Interviewer: The target is nucleoside diphosphate kinase, and the binder is a small helical protein whose starting design is our first incumbent.
Target sequence: MERALLILKPDAVQRGLIGAIISRFEQRGLKFQGLKLMQVDEALARRHYAEHEGKSFFNGLVSYITSAPVVVAVVAGKPGTVELVRAMVGATNPAKAAPGTIRGDFGVDIGRNLIHASDSPESGERETAIFFQPHELIGEWNRALDNWIYE
Starting binder sequence: QLASKRERLEELRAQYLELRRVLAEMRREFAEELAEPDITEAQADRLWEALADYSAWYYFVRNQYEELKAELQ

In silico complex, binder last:
């Protein structure tokens, strides 16, 4: 089982794109293990952006993610899920993101690129632990349609 | 109330201009990092994602400034 952390950024939430974006992952056949609307506090934001601590732009990143509610989710699947999710999200700059990707279908400008997704299985586990308490997660669970989605 | 809103407008203006200065510096610094011959695709992606998030904050503050400015005109 491989997990990715998703953050629907303030712009996606303010644009009313929560349902449209979440449905992409569900329809692809990925399973959610956690899903919530949350206000990110400063301590959590500093942990998320820790690799940039000390940089001139660091406080702006913290201010951004704490500025308005976000939706966070954990999606799970077989090995390769993180790479699959990143392919679904598309290029960082939405103007360069392919049609069919989330950023390519819904985004226009790089400062409004809608969604974060973990960039490795290791980051997926680290970020999951940052945003979710263990009791907020559902582990592996049986879905009636798994035999139609996975071989 | 009006005097308070004008004070907030000046605060937003100062904030927006500082964010713009930092964004320009960030673009220059990242251009140098991206040009390094041993940079990995993952490292480059993380730089671009940080730029995207910072740009989002800059435009958020700039938009608040522009909205309040329009309200007071």
């Amino acid at each position: 089982m491989e997990r990715a952390l998703l953050i629907l950024k303030p712009d996606a939430v303010q644009r009313g794109l929560i349902g449209a974006i979440i449905s992409r992952f569900e329809q692809r056949g990925l399973k959610f293990q956690g899903l919530k609307l949350m206000q990110v506090d400063e301590a959590l934001a500093r942990r998320h952006y820790a690799e940039h601590e000390g940089k001139s732009f660091f406080n702006g990143l913290v201010s951004y993610i704490t500025s308005a509610p976000v939706v966070v989710a954990v999606v799970a699947g077989k090995p390769g899920t993180v790479e699959l999710v990143r392919a679904m999200v598309g290029a960082t700059n939405p103007a360069k993101a392919a049609p069919g990707t989330i950023r390519g279908d819904f985004g226009v400008d790089i400062g409004r690129n809608l969604i974060h997704a973990s960039d490795s299985p290791e980051s997926g586990e680290r970020e999951t632990a940052i945003f979710f308490q263990p009791h907020e997660l559902i582990g592996e669970w049986n879905r009636a349609l798994d035999n139609w989605i996975y071989e | 109330q009006l005097a308070s809103k004008r004070e907030r407008l000046e605060e937003l203006r100062a904030q927006y201009l500082e964010l713009r200065r930092v964004l320009a510096e960030m673009r220059r610094e990242f251009a140098e990092e991206l040009a390094e011959p041993d940079i990995t695709e993952a490292q480059a992606d993380r730089l671009w994602e940080a730029l995207a998030d910072y740009s989002a904050w800059y435009y958020f503050v700039r938009n608040q400034y522009e909205e309040l400015k329009a309200e007071l005109q």
Every structure and every effect on binding here is a computed estimate, and no experiment has tested any of them. The first variant is R46E/E49F, on the binder's second helix. What do those residues do beforehand?

Designer: R46 forms a salt bridge with the target's D119. E49 forms salt bridges with the target's K9 and R103, and also hydrogen-bonds to and packs against T92. The variant is far less likely to bind, by the model, so the incumbent stays. No reliable placement emerges for either new residue. Presumably the charges are the problem: E46 would face an acid, and F49 can't pair with K9 or R103.

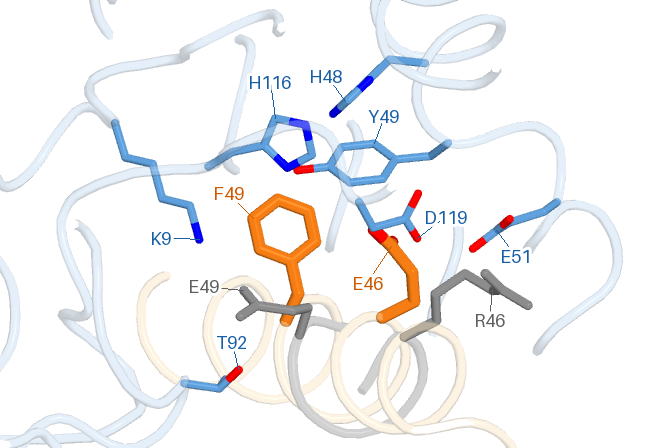
Close-up of R46E/E49F near the target's K9, T92 and D119, with the old side chains gray, the new ones orange and the target's residues blue. Each close-up shows one of several predicted models, with close polar atoms joined by dashes; some don't hold up in repeat predictions, and the text doesn't count them.

Interviewer: Next is D45E, also on helix 2. What does D45 touch?

Designer: It forms a salt bridge with the target's R86. The model rates the variant about as likely to bind, and the incumbent is kept. E45 makes only slight contact with R86 and T92. Since the salt bridge goes without a visible penalty, it probably contributes little.

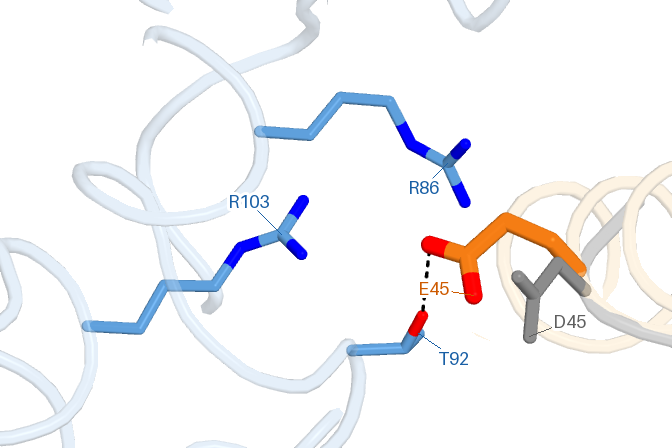
Close-up of D45E near the target's R86, T92 and R103.

Interviewer: Now M26L/W57S, one mutation on each helix.

Designer: M26, on helix 1, packs against the target's F57. W57, on helix 2, lies against G60, S63, Y64 and S67. With both changed, the binder is predicted to be far less likely to bind, and the incumbent stands. L26 still packs on F57, while S57 only hydrogen-bonds to the backbone of G60 and Y64. Losing the large aromatic surface of W57 is the likelier cause, though the pair doesn't prove it.

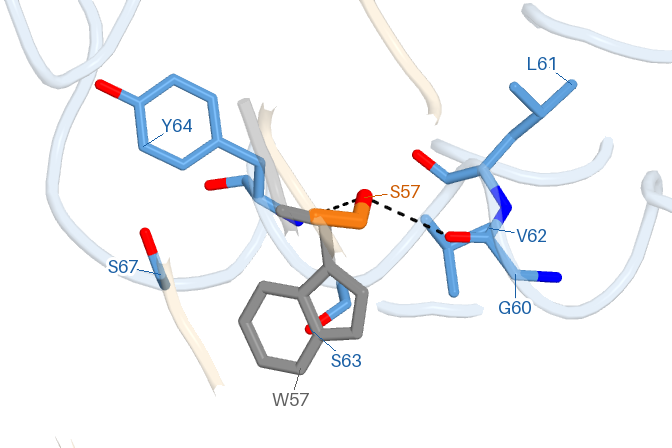
Close-up of W57S near the target's G60, S63, Y64 and S67.

Interviewer: And V22A/Y54F?

Designer: V22, on helix 1, packs against the target's S56 and F57; Y54, on helix 2, covers F57 and G60. This variant is less likely to bind, by the model, and isn't carried forward. A22 hardly reaches S56, whereas F54 keeps both of its neighbors. That points toward the smaller side chain at 22, but the loss of the Y54 hydroxyl can't be excluded.

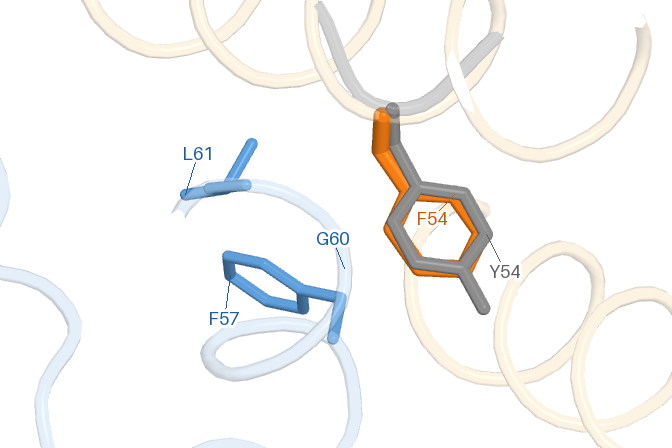
Close-up of Y54F near the target's F57, G60 and L61.

Interviewer: Position 22 comes up again in V22I/A42R. What is A42 doing?

Designer: Nothing steady; it sits near the start of helix 2 without a lasting target contact. V22 still packs on S56 and F57. The model finds this variant more likely to bind, so it becomes the incumbent. I22 keeps V22's contacts, and R42 packs against and forms a salt bridge with the target's D119. The new pairing of opposite charges may help, as may the larger I22; the two aren't separated.

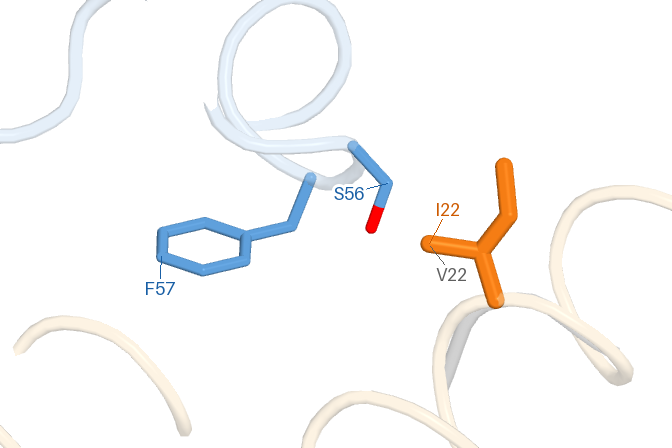
Close-up of V22I near the target's S56 and F57.

Interviewer: On that new incumbent, W48F changes a helix 2 residue that packs on the target's T92.

Designer: Here the prediction hardly moves: the variant is about equally likely to bind, and the incumbent remains. F48 also packs on T92. One aromatic ring seems able to stand in for the other.

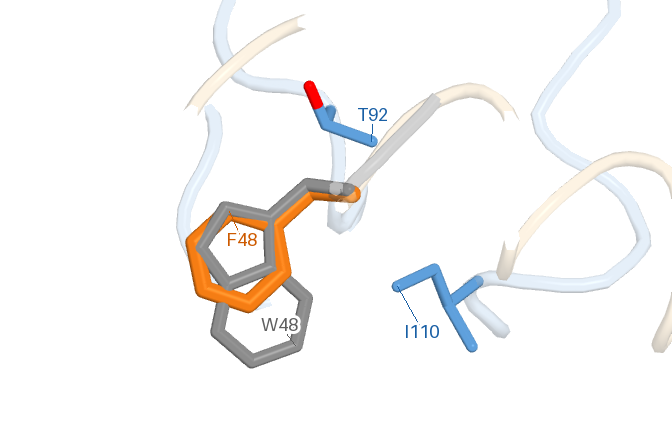
Close-up of W48F near the target's T92 and I110.

Interviewer: What about R42M/E49D?

Designer: R42 has its salt bridge and packing with the target's D119. E49, in this incumbent, bridges to R103 and both hydrogen-bonds to and packs on T92. Together the mutations make binding less likely, by the model, and they are dropped. M42 still packs on D119 but has no charge to pair with it. D49 keeps only the hydrogen bond to T92, perhaps because its side chain is shorter. Either change could be responsible.

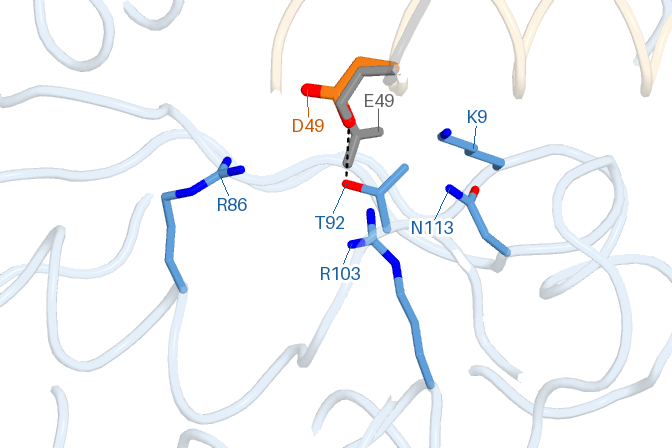
Close-up of E49D near the target's K9, T92 and R103.

Interviewer: Then D53E/F60Y, further along helix 2.

Designer: D53 forms a salt bridge with the target's K9 and a hydrogen bond with Y49, while F60 makes only faint contact with R112. The variant comes out less likely to bind in the model, leaving the incumbent in place. Yet E53 keeps both polar contacts and adds packing on K9, Y49 and Y64, and Y60 still only grazes R112. The contacts don't explain the loss.

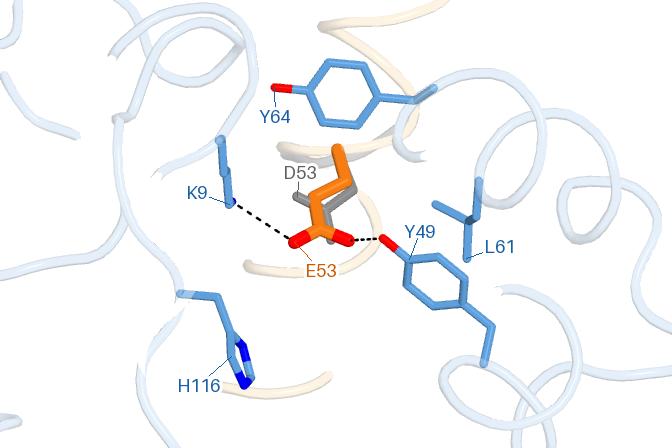
Close-up of D53E near the target's K9, Y49 and Y64.

Interviewer: R42M returns in R42M/D45K. The old residues pair with the target's D119 and R86, respectively.

Designer: Predicted binding is about as likely as before, so the incumbent is retained. M42 packs on D119 without the salt bridge. K45 packs on R86 despite sitting near the like charges of R86 and R103. As with D45E, losing the D45 salt bridge shows no clear cost, which suggests that this spot is forgiving.

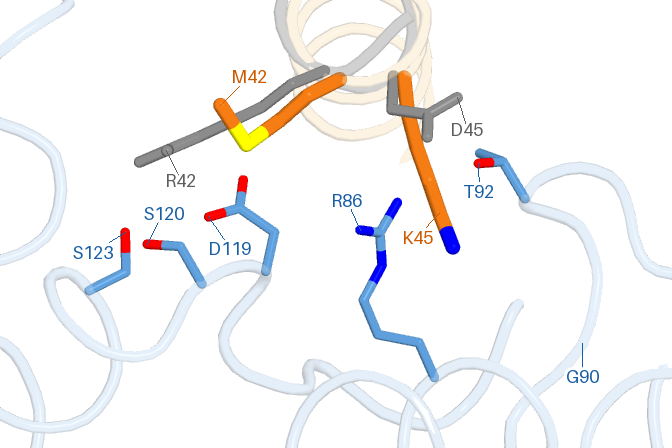
Close-up of R42M/D45K near the target's R86, D119 and S120.

Interviewer: How does A52S/Y54T do?

Designer: A52 packs on the target's I110, and Y54 on F57 and G60. The pair is far less likely to bind, by the model, and is rejected. S52 keeps I110 and gains hydrogen bonds to its backbone and to N113. T54 holds on to F57 but loses G60. The missing aromatic ring at 54 is a plausible cause, though A52S is also present.

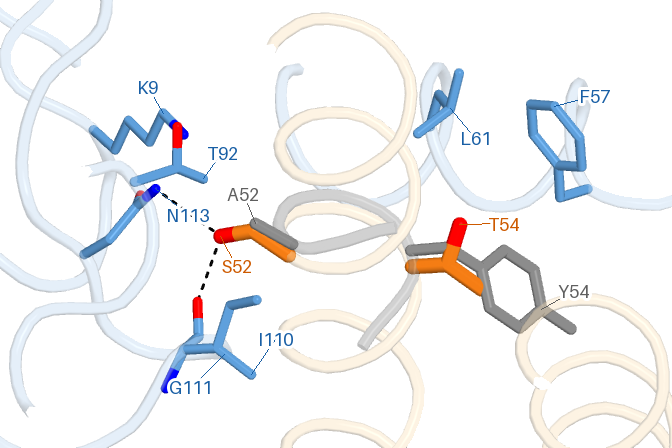
Close-up of A52S/Y54T near the target's F57, I110 and N113.

Interviewer: E33K/S55V touches both helices. Is either residue busy?

Designer: Hardly. E33, on helix 1, has no steady target contact, and S55, on helix 2, only brushes G111 and R112. This variant is more likely to bind, by the model, and takes over as the incumbent. V55 now packs on the target's G111, while K33 sits near K55, which carries the same charge. The added nonpolar contact at 55 looks the more natural explanation, but the mutations were not tested apart.

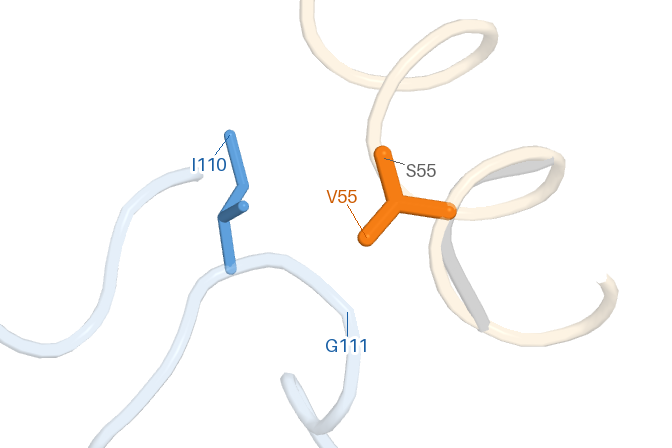
Close-up of S55V near the target's I110 and G111.

Interviewer: A52S appears again, this time as A52S/Y59L.

Designer: A52 still packs on the target's I110, and Y59 barely meets R112. The model sees no real difference in how likely this variant is to bind, and the incumbent holds. S52 makes the same hydrogen bonds as before, and L59 packs on R112, but A56 loses its packing on G111 and F60 its packing on S67. Gains and losses may cancel. A52S is tolerated here, which adds to the suspicion about Y54T earlier.

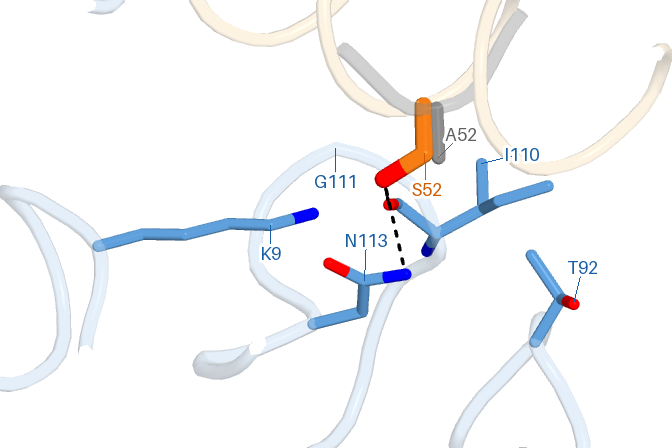
Close-up of A52S near the target's I110, G111 and N113.

Interviewer: F60I stands alone. F60 is near the end of helix 2, packing on the target's S67.

Designer: It is more likely to bind, by the model, and becomes the incumbent. I60 packs on Y64 instead, W57 adds S67 to its neighbors, and D53 now packs on Y64. A branched aliphatic side chain apparently suits this spot better than an aromatic one.

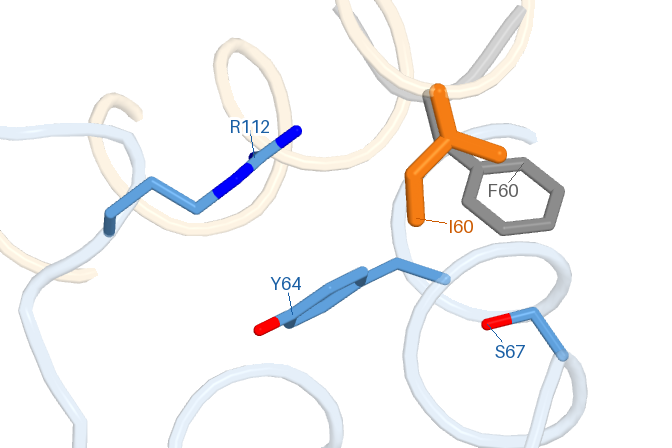
Close-up of F60I near the target's Y64, S67 and R112.

Interviewer: What follows from E49A/A56V?

Designer: E49 again bridges to K9 and R103 and contacts T92. A56 packs on the target's Y64 and G111, and its backbone hydrogen-bonds to R112. Predicted binding becomes far less likely, so the incumbent stays. A49 has no charge and barely meets K9 and T92. V56 keeps its packing but not the backbone hydrogen bond. Both changes plausibly hurt.

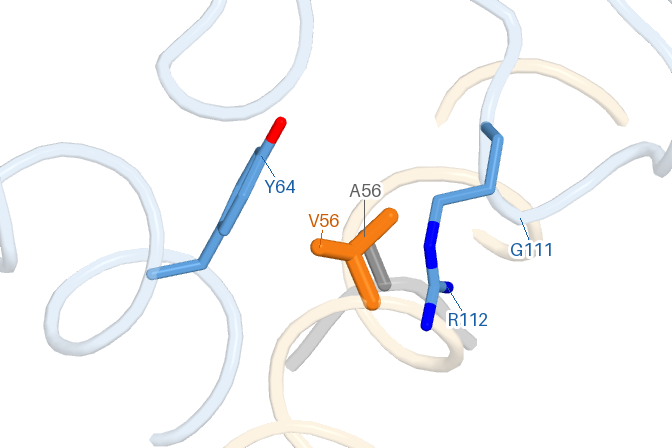
Close-up of A56V near the target's Y64, G111 and R112.

Interviewer: And K33R, on helix 1, where K33 sits near the target's K55?

Designer: About equally likely to bind, according to the model; the incumbent is unchanged. R33 is still a positive charge beside K55, so little has really been altered.

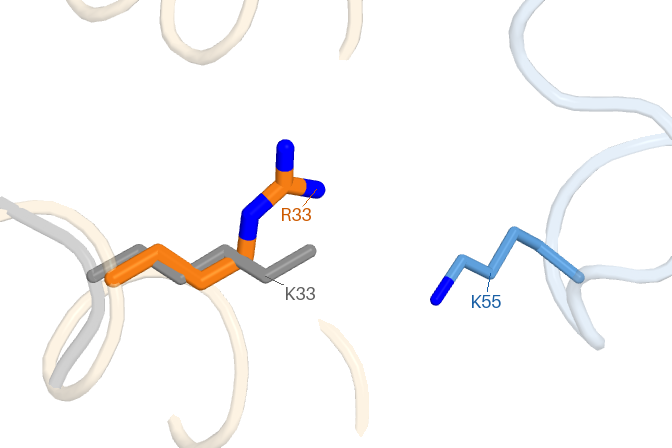
Close-up of K33R near the target's K55.

Interviewer: E25W/W57D pairs a helix 1 mutation with one at W57.

Designer: E25 only grazes the target's S56, while W57 packs on G60, S63, Y64 and S67. The variant is far less likely to bind, by the model, and is set aside. Neither new residue gets a dependable placement. Putting a small, charged side chain where a broad aromatic one packed is a likely problem, though E25W may contribute.

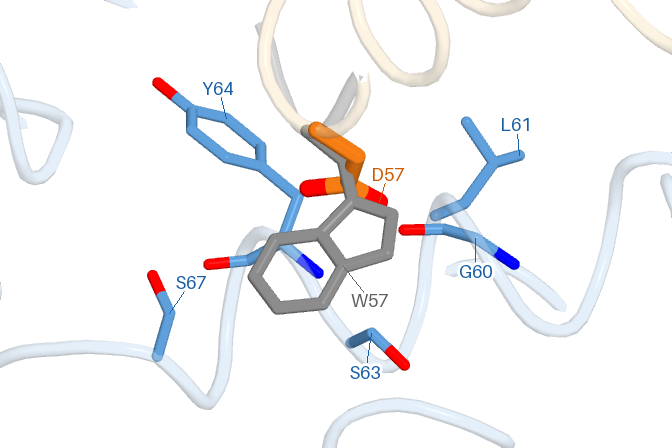
Close-up of W57D, laid onto the earlier design's pose, near the target's G60, S63, Y64 and S67.

Interviewer: A56I changes A56 by itself. Does that settle anything?

Designer: It does isolate the position. The model makes this variant far less likely to bind, and the incumbent survives. I56 still packs on the target's Y64 and G111, but the backbone hydrogen bond to R112 is gone, and I60 loses Y64. The bulkier side chain probably doesn't fit without disturbing its surroundings.

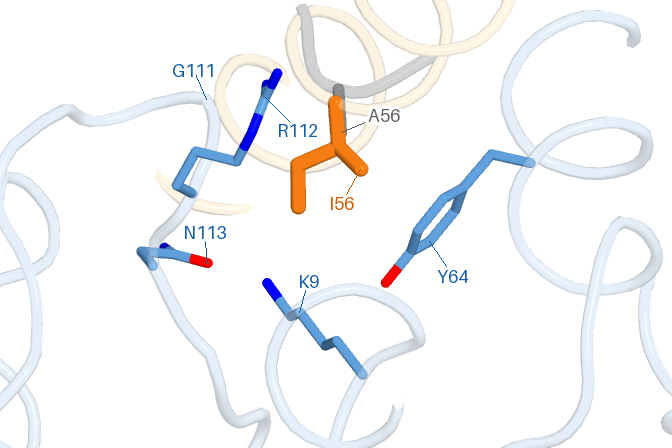
Close-up of A56I near the target's Y64, G111 and R112.

Interviewer: Next, E49H/Y54N, at the charged E49 and the aromatic Y54.

Designer: E49 pairs with the target's K9 and R103 and contacts T92; Y54 packs on F57 and G60. Together the mutations leave the binder far less likely to bind, by the model, so they go no further. H49 makes only weak contacts. N54 still packs on F57 and G60 and hydrogen-bonds to the backbone of F57. Losing the negative charge at 49 may matter most, but Y54N can't be cleared.

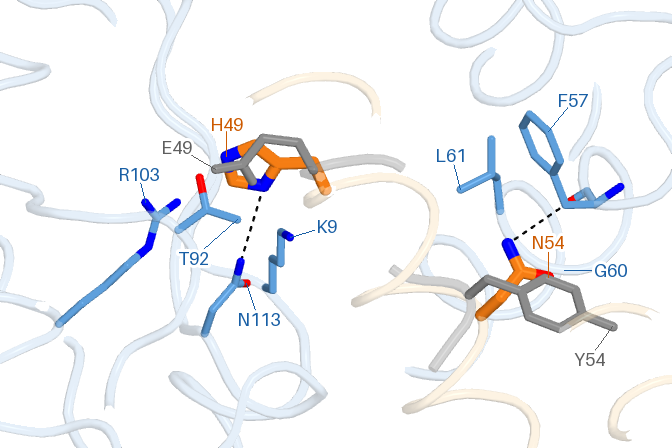
Close-up of E49H/Y54N near the target's K9, F57, G60 and R103.

Interviewer: What about E49D/A56K?

Designer: The same E49 contacts are at stake, along with A56's packing on Y64 and G111 and its backbone hydrogen bond to R112. This one is less likely to bind, by the model, and the incumbent remains. D49 keeps the salt bridge with K9 but loses the one with R103. K56 gains a salt bridge with the target's D11, yet sits near the like-charged K9 and loses the backbone hydrogen bond. The new salt bridge evidently doesn't make up for the combined losses.

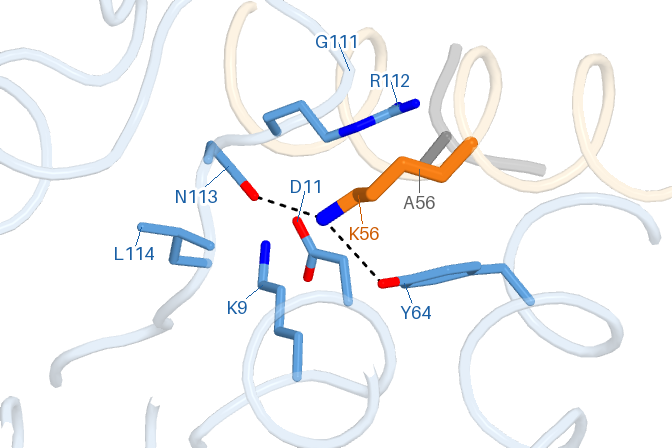
Close-up of A56K near the target's K9, D11, Y64 and G111.

Interviewer: Which design finishes as the overall best?

Designer: The incumbent with V22I/A42R/E33K/S55V/F60I, which is far more likely to bind than the starting design, by the model.
Final binder sequence: QLASKRERLEELRAQYLELRRILAEMRREFAEKLAEPDITERQADRLWEALADYVAWYYIVRNQYEELKAELQ

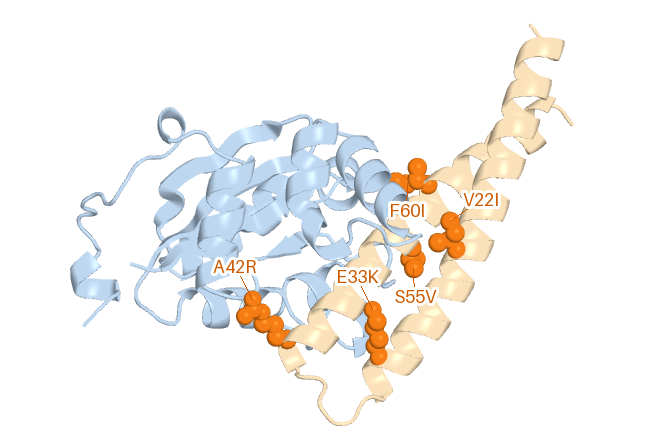
The whole final complex, with the target pale blue, the binder pale orange and the side chains that differ from the start shown as orange spheres.

Interviewer: So what does this target want from a binder?

Designer: The predictions favor a nonpolar and aromatic surface over the target's F57, G60 and Y64. W57 should stay a large aromatic: both replacements, S and D, came with steep predicted losses, though each had a partner. Y54 is best left alone, since F, T and N all appeared in losing pairs. I22 and I60 suit their places, and only I60 was tested by itself. M26 packs on F57, but its own value is unresolved.

Position 56 needs a small residue. A56I alone was costly, and the V and K variants also lost. Nearby, V55 offers a modest nonpolar contact with G111.

The charged side favors an acid at 49, facing K9 and R103, and E looks safer than D. Keep R46 opposite D119; reversing its charge came with a large predicted loss, alongside E49F. R42 may help there too, but R42M/D45K cost nothing clear. D53 also pairs with K9, and D53E lost only in company with F60Y.

There is freedom at 45, 48 and 33, and probably at 52. Avoid bulk at 56, a small or charged side chain at 57, and the loss of negative charge at 49.